A binder to this site on the RCK C-terminal domain of the putative transport protein YpAngola_A3793, from Yersinia pestis bv. Antiqua, had to match a chemically mixed surface. Leucines, valines and prolines lay among amides, charged side chains and exposed backbone, so covering nonpolar area risked stripping water from polar groups. Every structure and binding effect described here was computed, and none of the binders was made or assayed.

Target sequence: AFDSSYGQNRELLQTMNVAVRNPNLHGLSVQDVPLLNSDEVVCSRLKRGDLLMVPMPATVIEIGDYLHLVGQRDALEKVRLVVGE

Starting nanobody (VHH, 126 residues): EVQLVESGGGVVQPGGSLRLSCAASGFTLSNYDMYWYRQAAGIERELIASIYLNDITHYVKSVKGRFTISRDNSENTMYLQMNSLRAEDTGLYYCAKYSPSSPSSRPPSRRRAKYWGQGTLVTVSS

Computed backbone of the complex, before any changes:
Amino acid sequence: AFDSSYGQNRELLQTMNVAVRNPNLHGLSVQDVPLLNSDEVVCSRLKRGDLLMVPMPATVIEIGDYLHLVGQRDALEKVRLVVGE
Amino acid sequence: EVQLVESGGGVVQPGGSLRLSCAASGFTLSNYDMYWYRQAAGIERELIASIYLNDITHYVKSVKGRFTISRDNSENTMYLQMNSLRAEDTGLYYCAKYSPSSPSSRPPSRRRAKYWGQGTLVTVSS
Repeated sequence: AFDSSYGQNRELLQTMNVAVRNPNLHGLSVQDVPLLNSDEVVCSRLKRGDLLMVPMPATVIEIGDYLHLVGQRDALEKVRLVVGE
Repeated sequence: EVQLVESGGGVVQPGGSLRLSCAASGFTLSNYDMYWYRQAAGIERELIASIYLNDITHYVKSVKGRFTISRDNSENTMYLQMNSLRAEDTGLYYCAKYSPSSPSSRPPSRRRAKYWGQGTLVTVSS
């Protein structure tokens, strides 16, 4: 059976890259940050300097990381404002 | 010394309202992202609401639209306004923050510690 929600979600999904500037996130894992661990936003990649990785839930965030995020526009905008640029 | 003291819990009928307070001492509340958790009997504590440095808020689906987190920086206090209460909202409510960040520590070797209050009991019962 096909799941029609995939097509609709693809039409609404957007991406963004956000630099981590909020000092309160430094040293927290992805799973410890509600905005990054929700059904509205997925953090698909983390760039630290030249290193690009797929973050695990336990991956610890550092100031200066770039997070590649996928989600609905309103949710991504909230994450941008909380995390940084 | 860091302290968080929750208050405002009580017994309320379904559909009622309560306002919880989280009084902070030993740190400036507005400098930290702050969190509300709850714990029903036999269940692990669950995050229900968060408020970030720029006063952006986030709620889990089960409370969104019914609960509002806010803070009063002049009183160093965070609040949780709970409306349209349901029996499943019964539980012990905690506020929380993480330990200070150490940006000069590299790499962070472990997850930051969480500070909790003692909790305040909310009972929703007819």

Numbering ran sequentially along each chain, without an antibody scheme, and residues belong to the binder unless labelled as the target's. A script chose the substitutions. Each mutant was built on and compared with the reference, the best design up to that point.

## Mutant 1

Asparagine was put in place of Tyr32, phenylalanine in place of Tyr98 and glutamate in place of Arg111. Tyr32 had grazed target Asn24, Tyr98 had rested against target Leu28 and Asp32, and Arg111 had formed a salt bridge with that aspartate. Predicted affinity was essentially unchanged, and the starting design remained the reference. Phe98 preserved the packing. The salt bridge disappeared, but a new one between Arg106 and target Glu62 may have compensated.

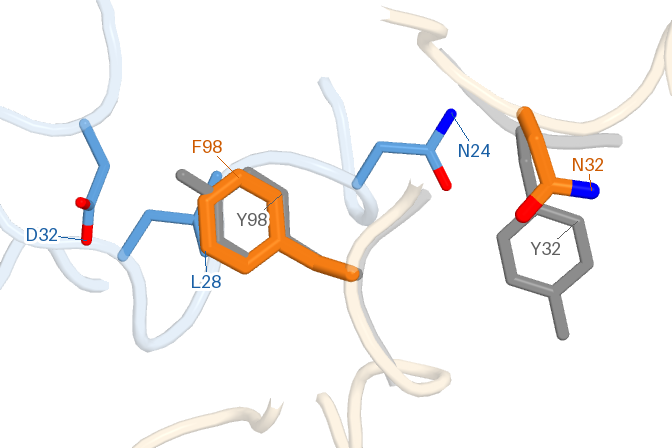
Phe98 and Asn32 (orange) in place of the tyrosines (gray), with target Asn24, Leu28 and Asp32 (blue). In every panel, a dashed line is a polar contact in that particular model; the text counts only contacts that most of the models share.

## Mutant 2

CDR3 received asparagine in place of Tyr98, histidine in place of Pro108 and threonine in place of Arg112. Besides Tyr98's packing, this involved Pro108's contacts with target Gly27, Val60 and Glu62, and Arg112's hydrogen bonds to the backbone of target Asn24 and His26. The calculation strongly disfavored the mutant. No reliable binding geometry emerged, perhaps because three contacting side chains went at once.

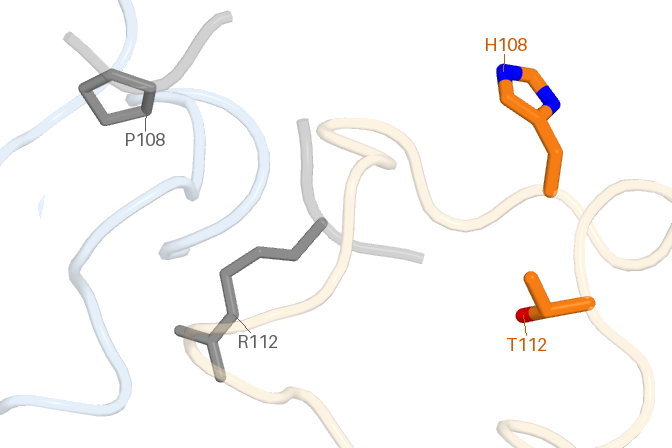
Thr112 and His108 in place of arginine and proline, with the reference overlaid on the mutant's pose.

## Mutant 3

This mutant had phenylalanine in place of Asn54, which had hydrogen-bonded to the backbone of target Leu81, and proline in place of Tyr98, the partner of target Leu28 and Asp32. Predicted affinity fell sharply, and the binder's placement became uncertain. Proline lacks both an aromatic ring and a backbone NH, so it may have disturbed the base of CDR3.

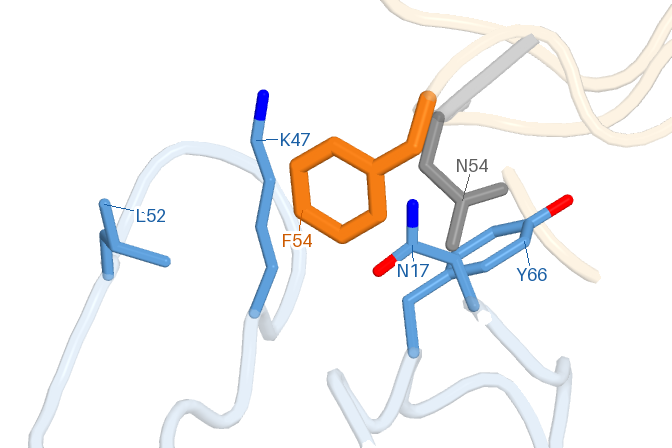
Phe54 in place of asparagine, with the reference overlaid on the mutant's pose beside target Asn17, Lys47, Leu52 and Tyr66.

## Mutant 4

Asparagine went in place of Asp33, phenylalanine in place of Ile56 and tyrosine in place of Pro108. Asp33 had touched target Asn24; Ile56, target Lys78, Leu81 and Val82; and Pro108, target Gly27, Val60 and Glu62. The mutant scored below the reference. Asn33 hydrogen-bonded to target Asn24 and Phe56 kept the same neighbors, but Tyr108 only skimmed target Glu62, a plausible source of the loss.

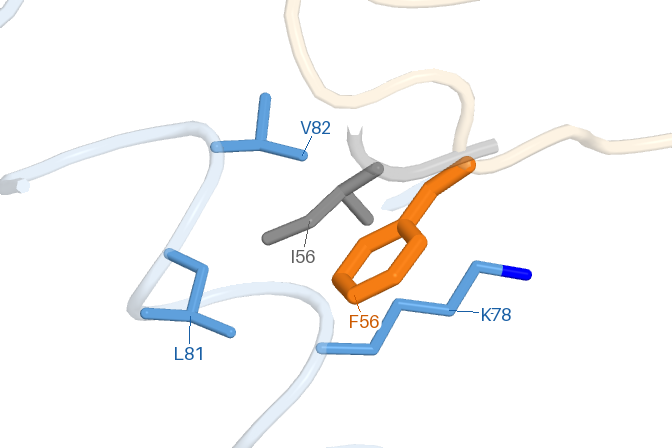
Phe56 in place of isoleucine, with target Lys78, Leu81 and Val82.

## Mutant 5

CDR2 took asparagine in place of Leu53, glycine in place of Asp55 and tyrosine in place of His58. Leu53 had brushed target Asn22 and Asn24, Asp55 had lacked a steady partner, and His58 had lain against target Pro34 and Leu35. Predicted affinity was far lower. Without a dependable model of the complex, contacts could not explain why.

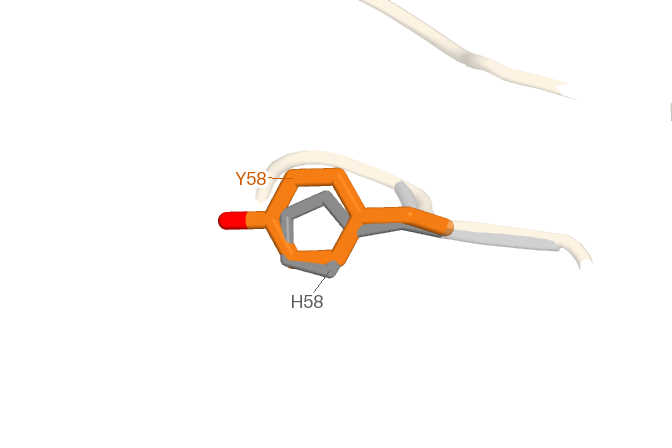
Tyr58 in place of histidine, with the reference overlaid on the mutant's pose.

## Mutant 6

Glutamate was introduced in place of Ser50, at the edge of target Pro34, and asparagine in place of Arg112, which had bonded to the target backbone while lying along target Gly27 and Leu28. The pair was computed to be highly unfavorable, leaving the pose unresolved. Asparagine was probably too short to reproduce arginine's contacts, and a charge beside the proline may have added a penalty.

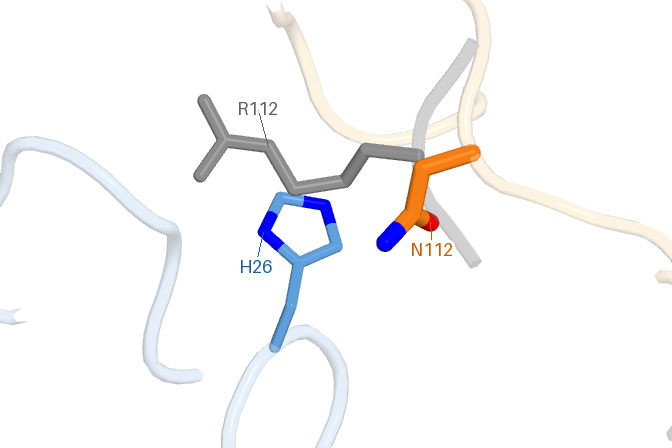
Asn112 in place of arginine, with the reference overlaid on the mutant's pose near target His26.

## Mutant 7

Methionine in place of Tyr98 and serine in place of Arg111 altered two partners of target Asp32. The mutant scored far below the reference and could not be placed with confidence. Since mutant 1 had tolerated losing Arg111, removal of the ring at position 98 was the likelier cause.

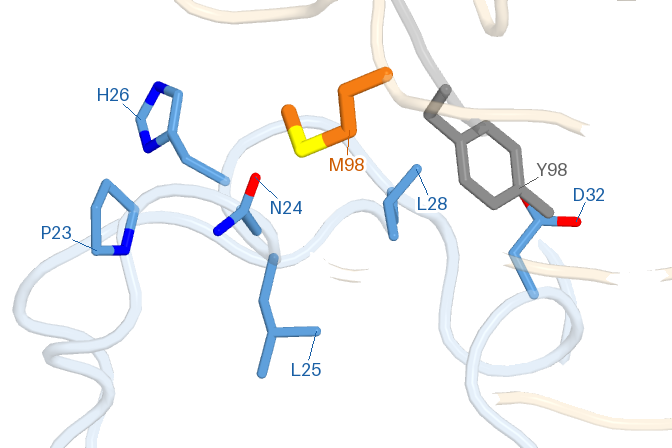
Met98 in place of tyrosine, with target residues including Asn24, Leu28 and Asp32.

## Mutant 8

Alanine stood in place of Ser101, which had hydrogen-bonded to the backbone of target Pro23, and aspartate in place of Arg111, the salt-bridge partner of target Asp32. Predicted affinity fell. Ala101 met target Pro23 and His26, but Asp111 found no lasting partner. Pro108 also lost packing and Arg112 its bond to target Asn24, suggesting a wider shift of CDR3.

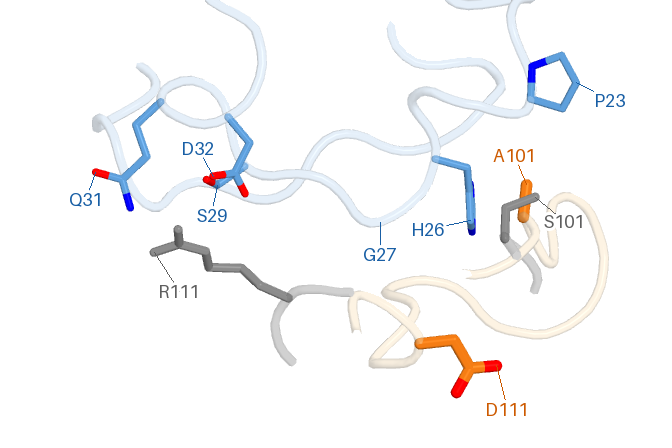
Ala101 and Asp111 in place of serine and arginine, with target residues including Pro23, His26 and Asp32.

## Mutant 9

The substitutions were leucine in place of Asn54, threonine in place of Arg110 and histidine in place of Arg112. Asn54 and Arg112 had both bonded to the target backbone, while Arg110 had grazed target Gly27. Predicted affinity was much lower, with no trustworthy pose. As in mutants 2 and 6, the missing Arg112 was a likely cause, though never isolated.

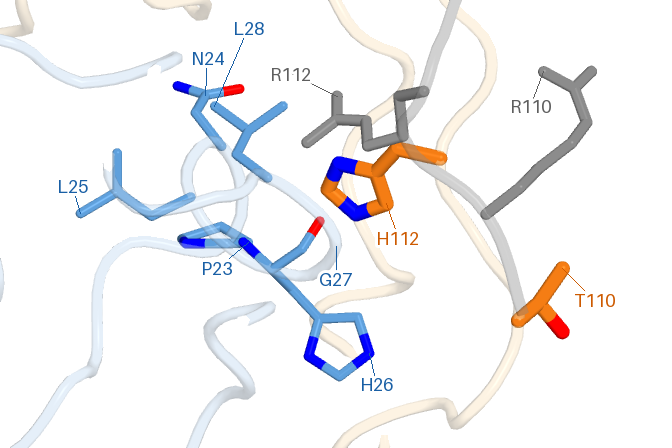
His112 and Thr110 in place of the arginines, with target Pro23 through Leu28.

## Mutant 10

Methionine went in place of both Asn54 and His58, and asparagine in place of Pro108. Their partners had included target Leu81, Pro34 and Val60, respectively. The calculation disfavored the combination. Met54 touched target Leu81 without the hydrogen bond, Met58 kept target Leu35 but not Pro34, and Asn108 disengaged. These losses may have added up.

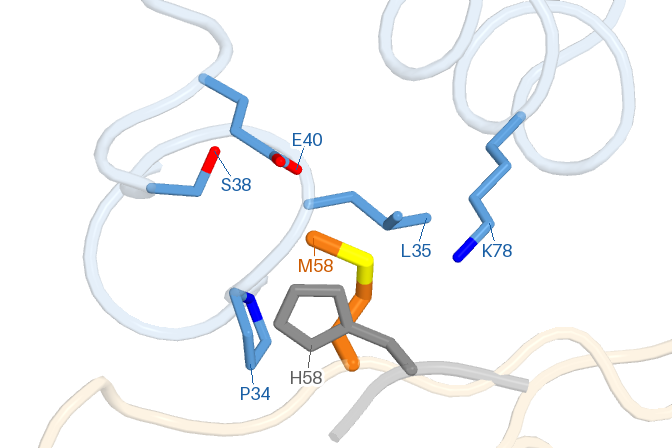
Met58 in place of histidine, with target residues including Pro34 and Leu35.

## Mutant 11

This mutant carried proline in place of Tyr98, serine in place of Pro108 and glutamate in place of Arg111. Together, the old residues had covered target Gly27, Leu28, Asp32, Val60 and Glu62. Predicted affinity fell steeply, and the complex was poorly defined. Glu111 had been tolerated in mutant 1, which pointed to the other two substitutions.

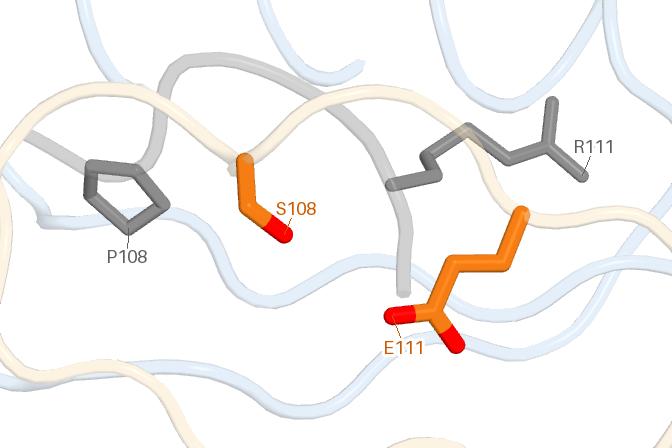
Ser108 and Glu111 in place of proline and arginine, with the reference overlaid on the mutant's pose.

## Mutant 12

Methionine was put in place of Ser50, glutamate in place of Thr57 and asparagine in place of Pro103. Ser50 and Pro103 had lightly touched target Pro34 and His26, respectively, and Thr57's backbone had bonded to target Lys78. The set was computed to be unfavorable. Met50 settled against target Pro34 and Glu57 kept the bond, but Asn103 made no steady contact. Reduced packing by Pro108 and Arg112 possibly outweighed the gains.

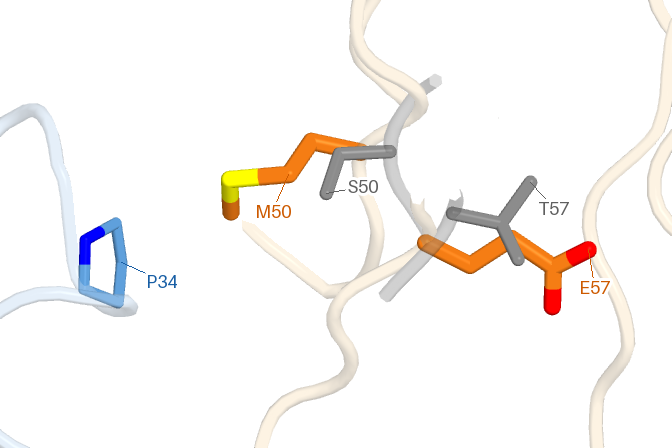
Glu57 and Met50 in place of threonine and serine, with target Pro34.

## Mutant 13

Glutamine in place of Tyr32 and threonine in place of Leu53 changed two residues in marginal contact with target Asn24. The mutant scored about level with the reference, still the starting design, and was not kept. Gln32 lost contact and Thr53 stayed peripheral, so the original side chains had probably contributed little.

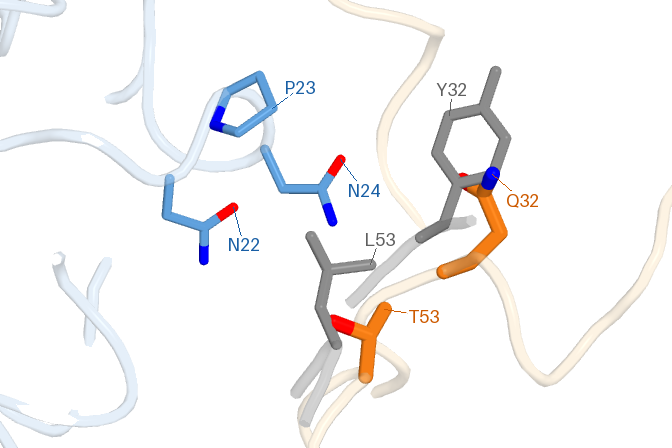
Thr53 and Gln32 in place of leucine and tyrosine, with target Asn22, Pro23 and Asn24.

## Mutant 14

Tryptophan went in place of His58, which had rested on target Pro34 and Leu35, and valine in place of Pro103, which had brushed target His26. Predicted affinity rose, and this mutant became the reference. Trp58 kept both partners, while Val103 packed against target Pro23, His26 and Ile63. The larger ring, the valine or both probably buried more nonpolar surface.

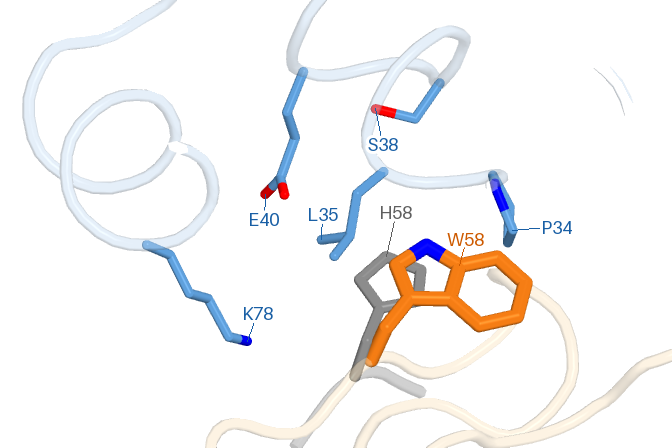
Trp58 in place of histidine, with target residues including Pro34 and Leu35.

## Mutant 15

Asparagine was introduced in place of Tyr32, phenylalanine in place of Asp33 and alanine in place of Ser101. Tyr32 had grazed target Asn24, Asp33 had touched it and hydrogen-bonded to target Asn22, and Ser101 had bonded to the backbone of target Pro23. The calculation strongly favored the mutant, and all three substitutions were carried forward.

Phe33 contacted target Asn22, Asn24, Leu25, Leu28 and Val82, and Tyr35 gained a bond to the backbone of target Asp32. Asn32 and Ala101 made only faint contact. The likeliest explanation, though not isolated, was the exchange of a carboxylate, which is costly to bury, for a ring that reached the target's nonpolar side chains.

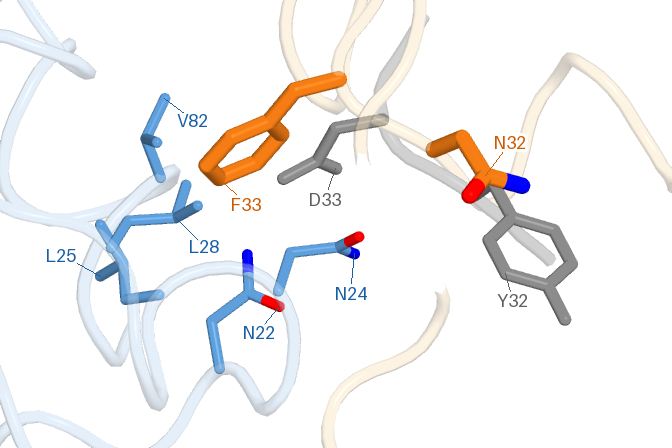
Phe33 and Asn32 in place of aspartate and tyrosine, with target Asn22, Asn24, Leu25, Leu28 and Val82.

## Mutant 16

This mutant had phenylalanine in place of Asn54, proline in place of Ser109 and aspartate in place of Arg111. Asn54 by now only skimmed target Leu81, Ser109 had no steady partner, and Arg111 still paired with target Asp32. Predicted affinity hardly moved, so the reference stood. Phe54 lay against target Leu81 and Glu85, and Arg106 paired with target Glu62, perhaps offsetting the lost salt bridge.

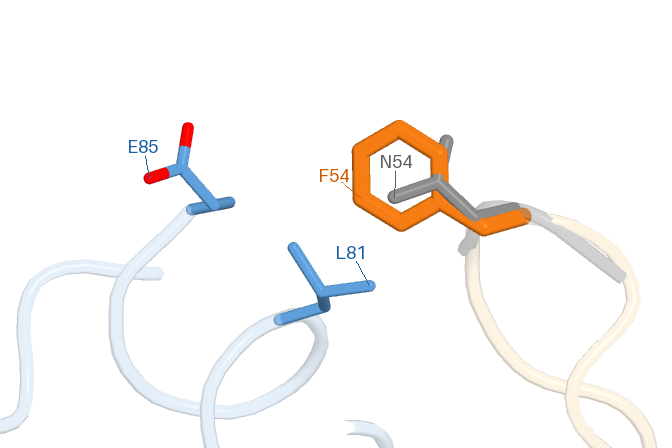
Phe54 in place of asparagine, with target Leu81 and Glu85.

## Mutant 17

Phenylalanine stood in place of Trp58, proline in place of Val103 and serine in place of Pro108. Trp58 had covered target Pro34 and Leu35; Val103, target His26; and Pro108, target His26, Gly27 and Glu62. The mutant scored below the reference. Phe58 retained both partners, but neither Pro103 nor Ser108 held contact. Lost CDR3 packing offered one explanation, and the smaller ring another.

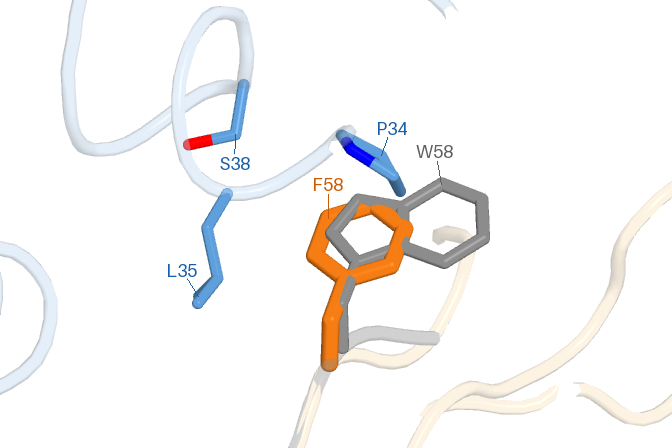
Phe58 in place of tryptophan, with target Pro34, Leu35 and Ser38.

## Mutant 18

Asparagine went in place of Leu53, phenylalanine in place of Asn54 and arginine in place of Ser105. All had made glancing contacts: Leu53 with target Asn22, Asn24 and Val82, Asn54 with target Leu81, and Ser105 with target His26. Predicted affinity was slightly higher, making this the new reference. Asn53 hydrogen-bonded to target Asn22 and the backbone of target Glu85, Phe54 leaned on target Leu81, and Arg105 remained peripheral. The new bonds plausibly supplied the small gain.

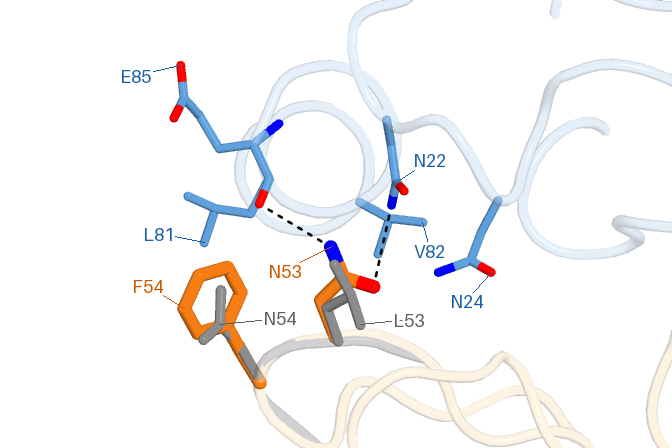
Asn53 and Phe54 in place of leucine and asparagine, with target Asn22, Asn24, Leu81, Val82 and Glu85.

## The final design

Mutant 18 was the best design overall, with a confidently modelled interface and predicted affinity far above that of the start. It combined the substitutions of mutants 14, 15 and 18.

Final sequence: EVQLVESGGGVVQPGGSLRLSCAASGFTLSNNFMYWYRQAAGIERELIASIYNFDITWYVKSVKGRFTISRDNSENTMYLQMNSLRAEDTGLYYCAKYSPASVSRRPPSRRRAKYWGQGTLVTVSS

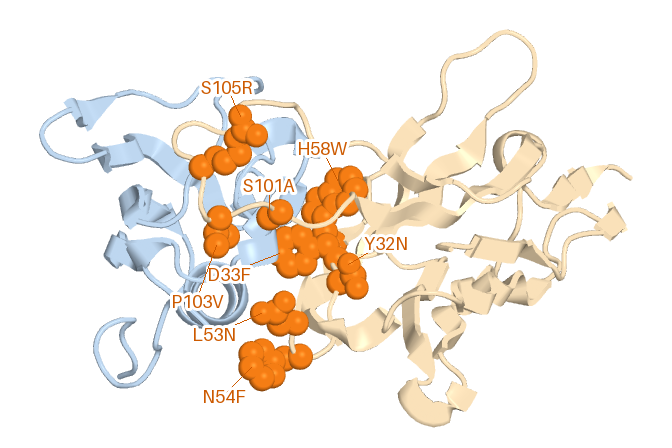
The final complex, with the target pale blue, the binder pale orange and side chains that differ from the start as orange spheres.

## What the predictions favored

The predictions favored hydrophobic side chains over the target's nonpolar patches: Phe33 against target Leu25, Leu28 and Val82, Trp58 on target Pro34 and Leu35, and Tyr52 and Ile56 spanning target Leu35 and Val82. In CDR3 they favored an aromatic ring at 98, compact nonpolar Val103 and Pro108, and the long Arg112 bonding to the backbone of target Asn24 and His26. An amide at 53 appeared to add a little, whereas Arg111's salt bridge seemed dispensable.

The changes to avoid were a nonaromatic residue at 98 and replacement of Pro108 or Arg112, since every mutant containing one was disfavored. Because substitutions always came in groups, these assignments to single positions remained inferences.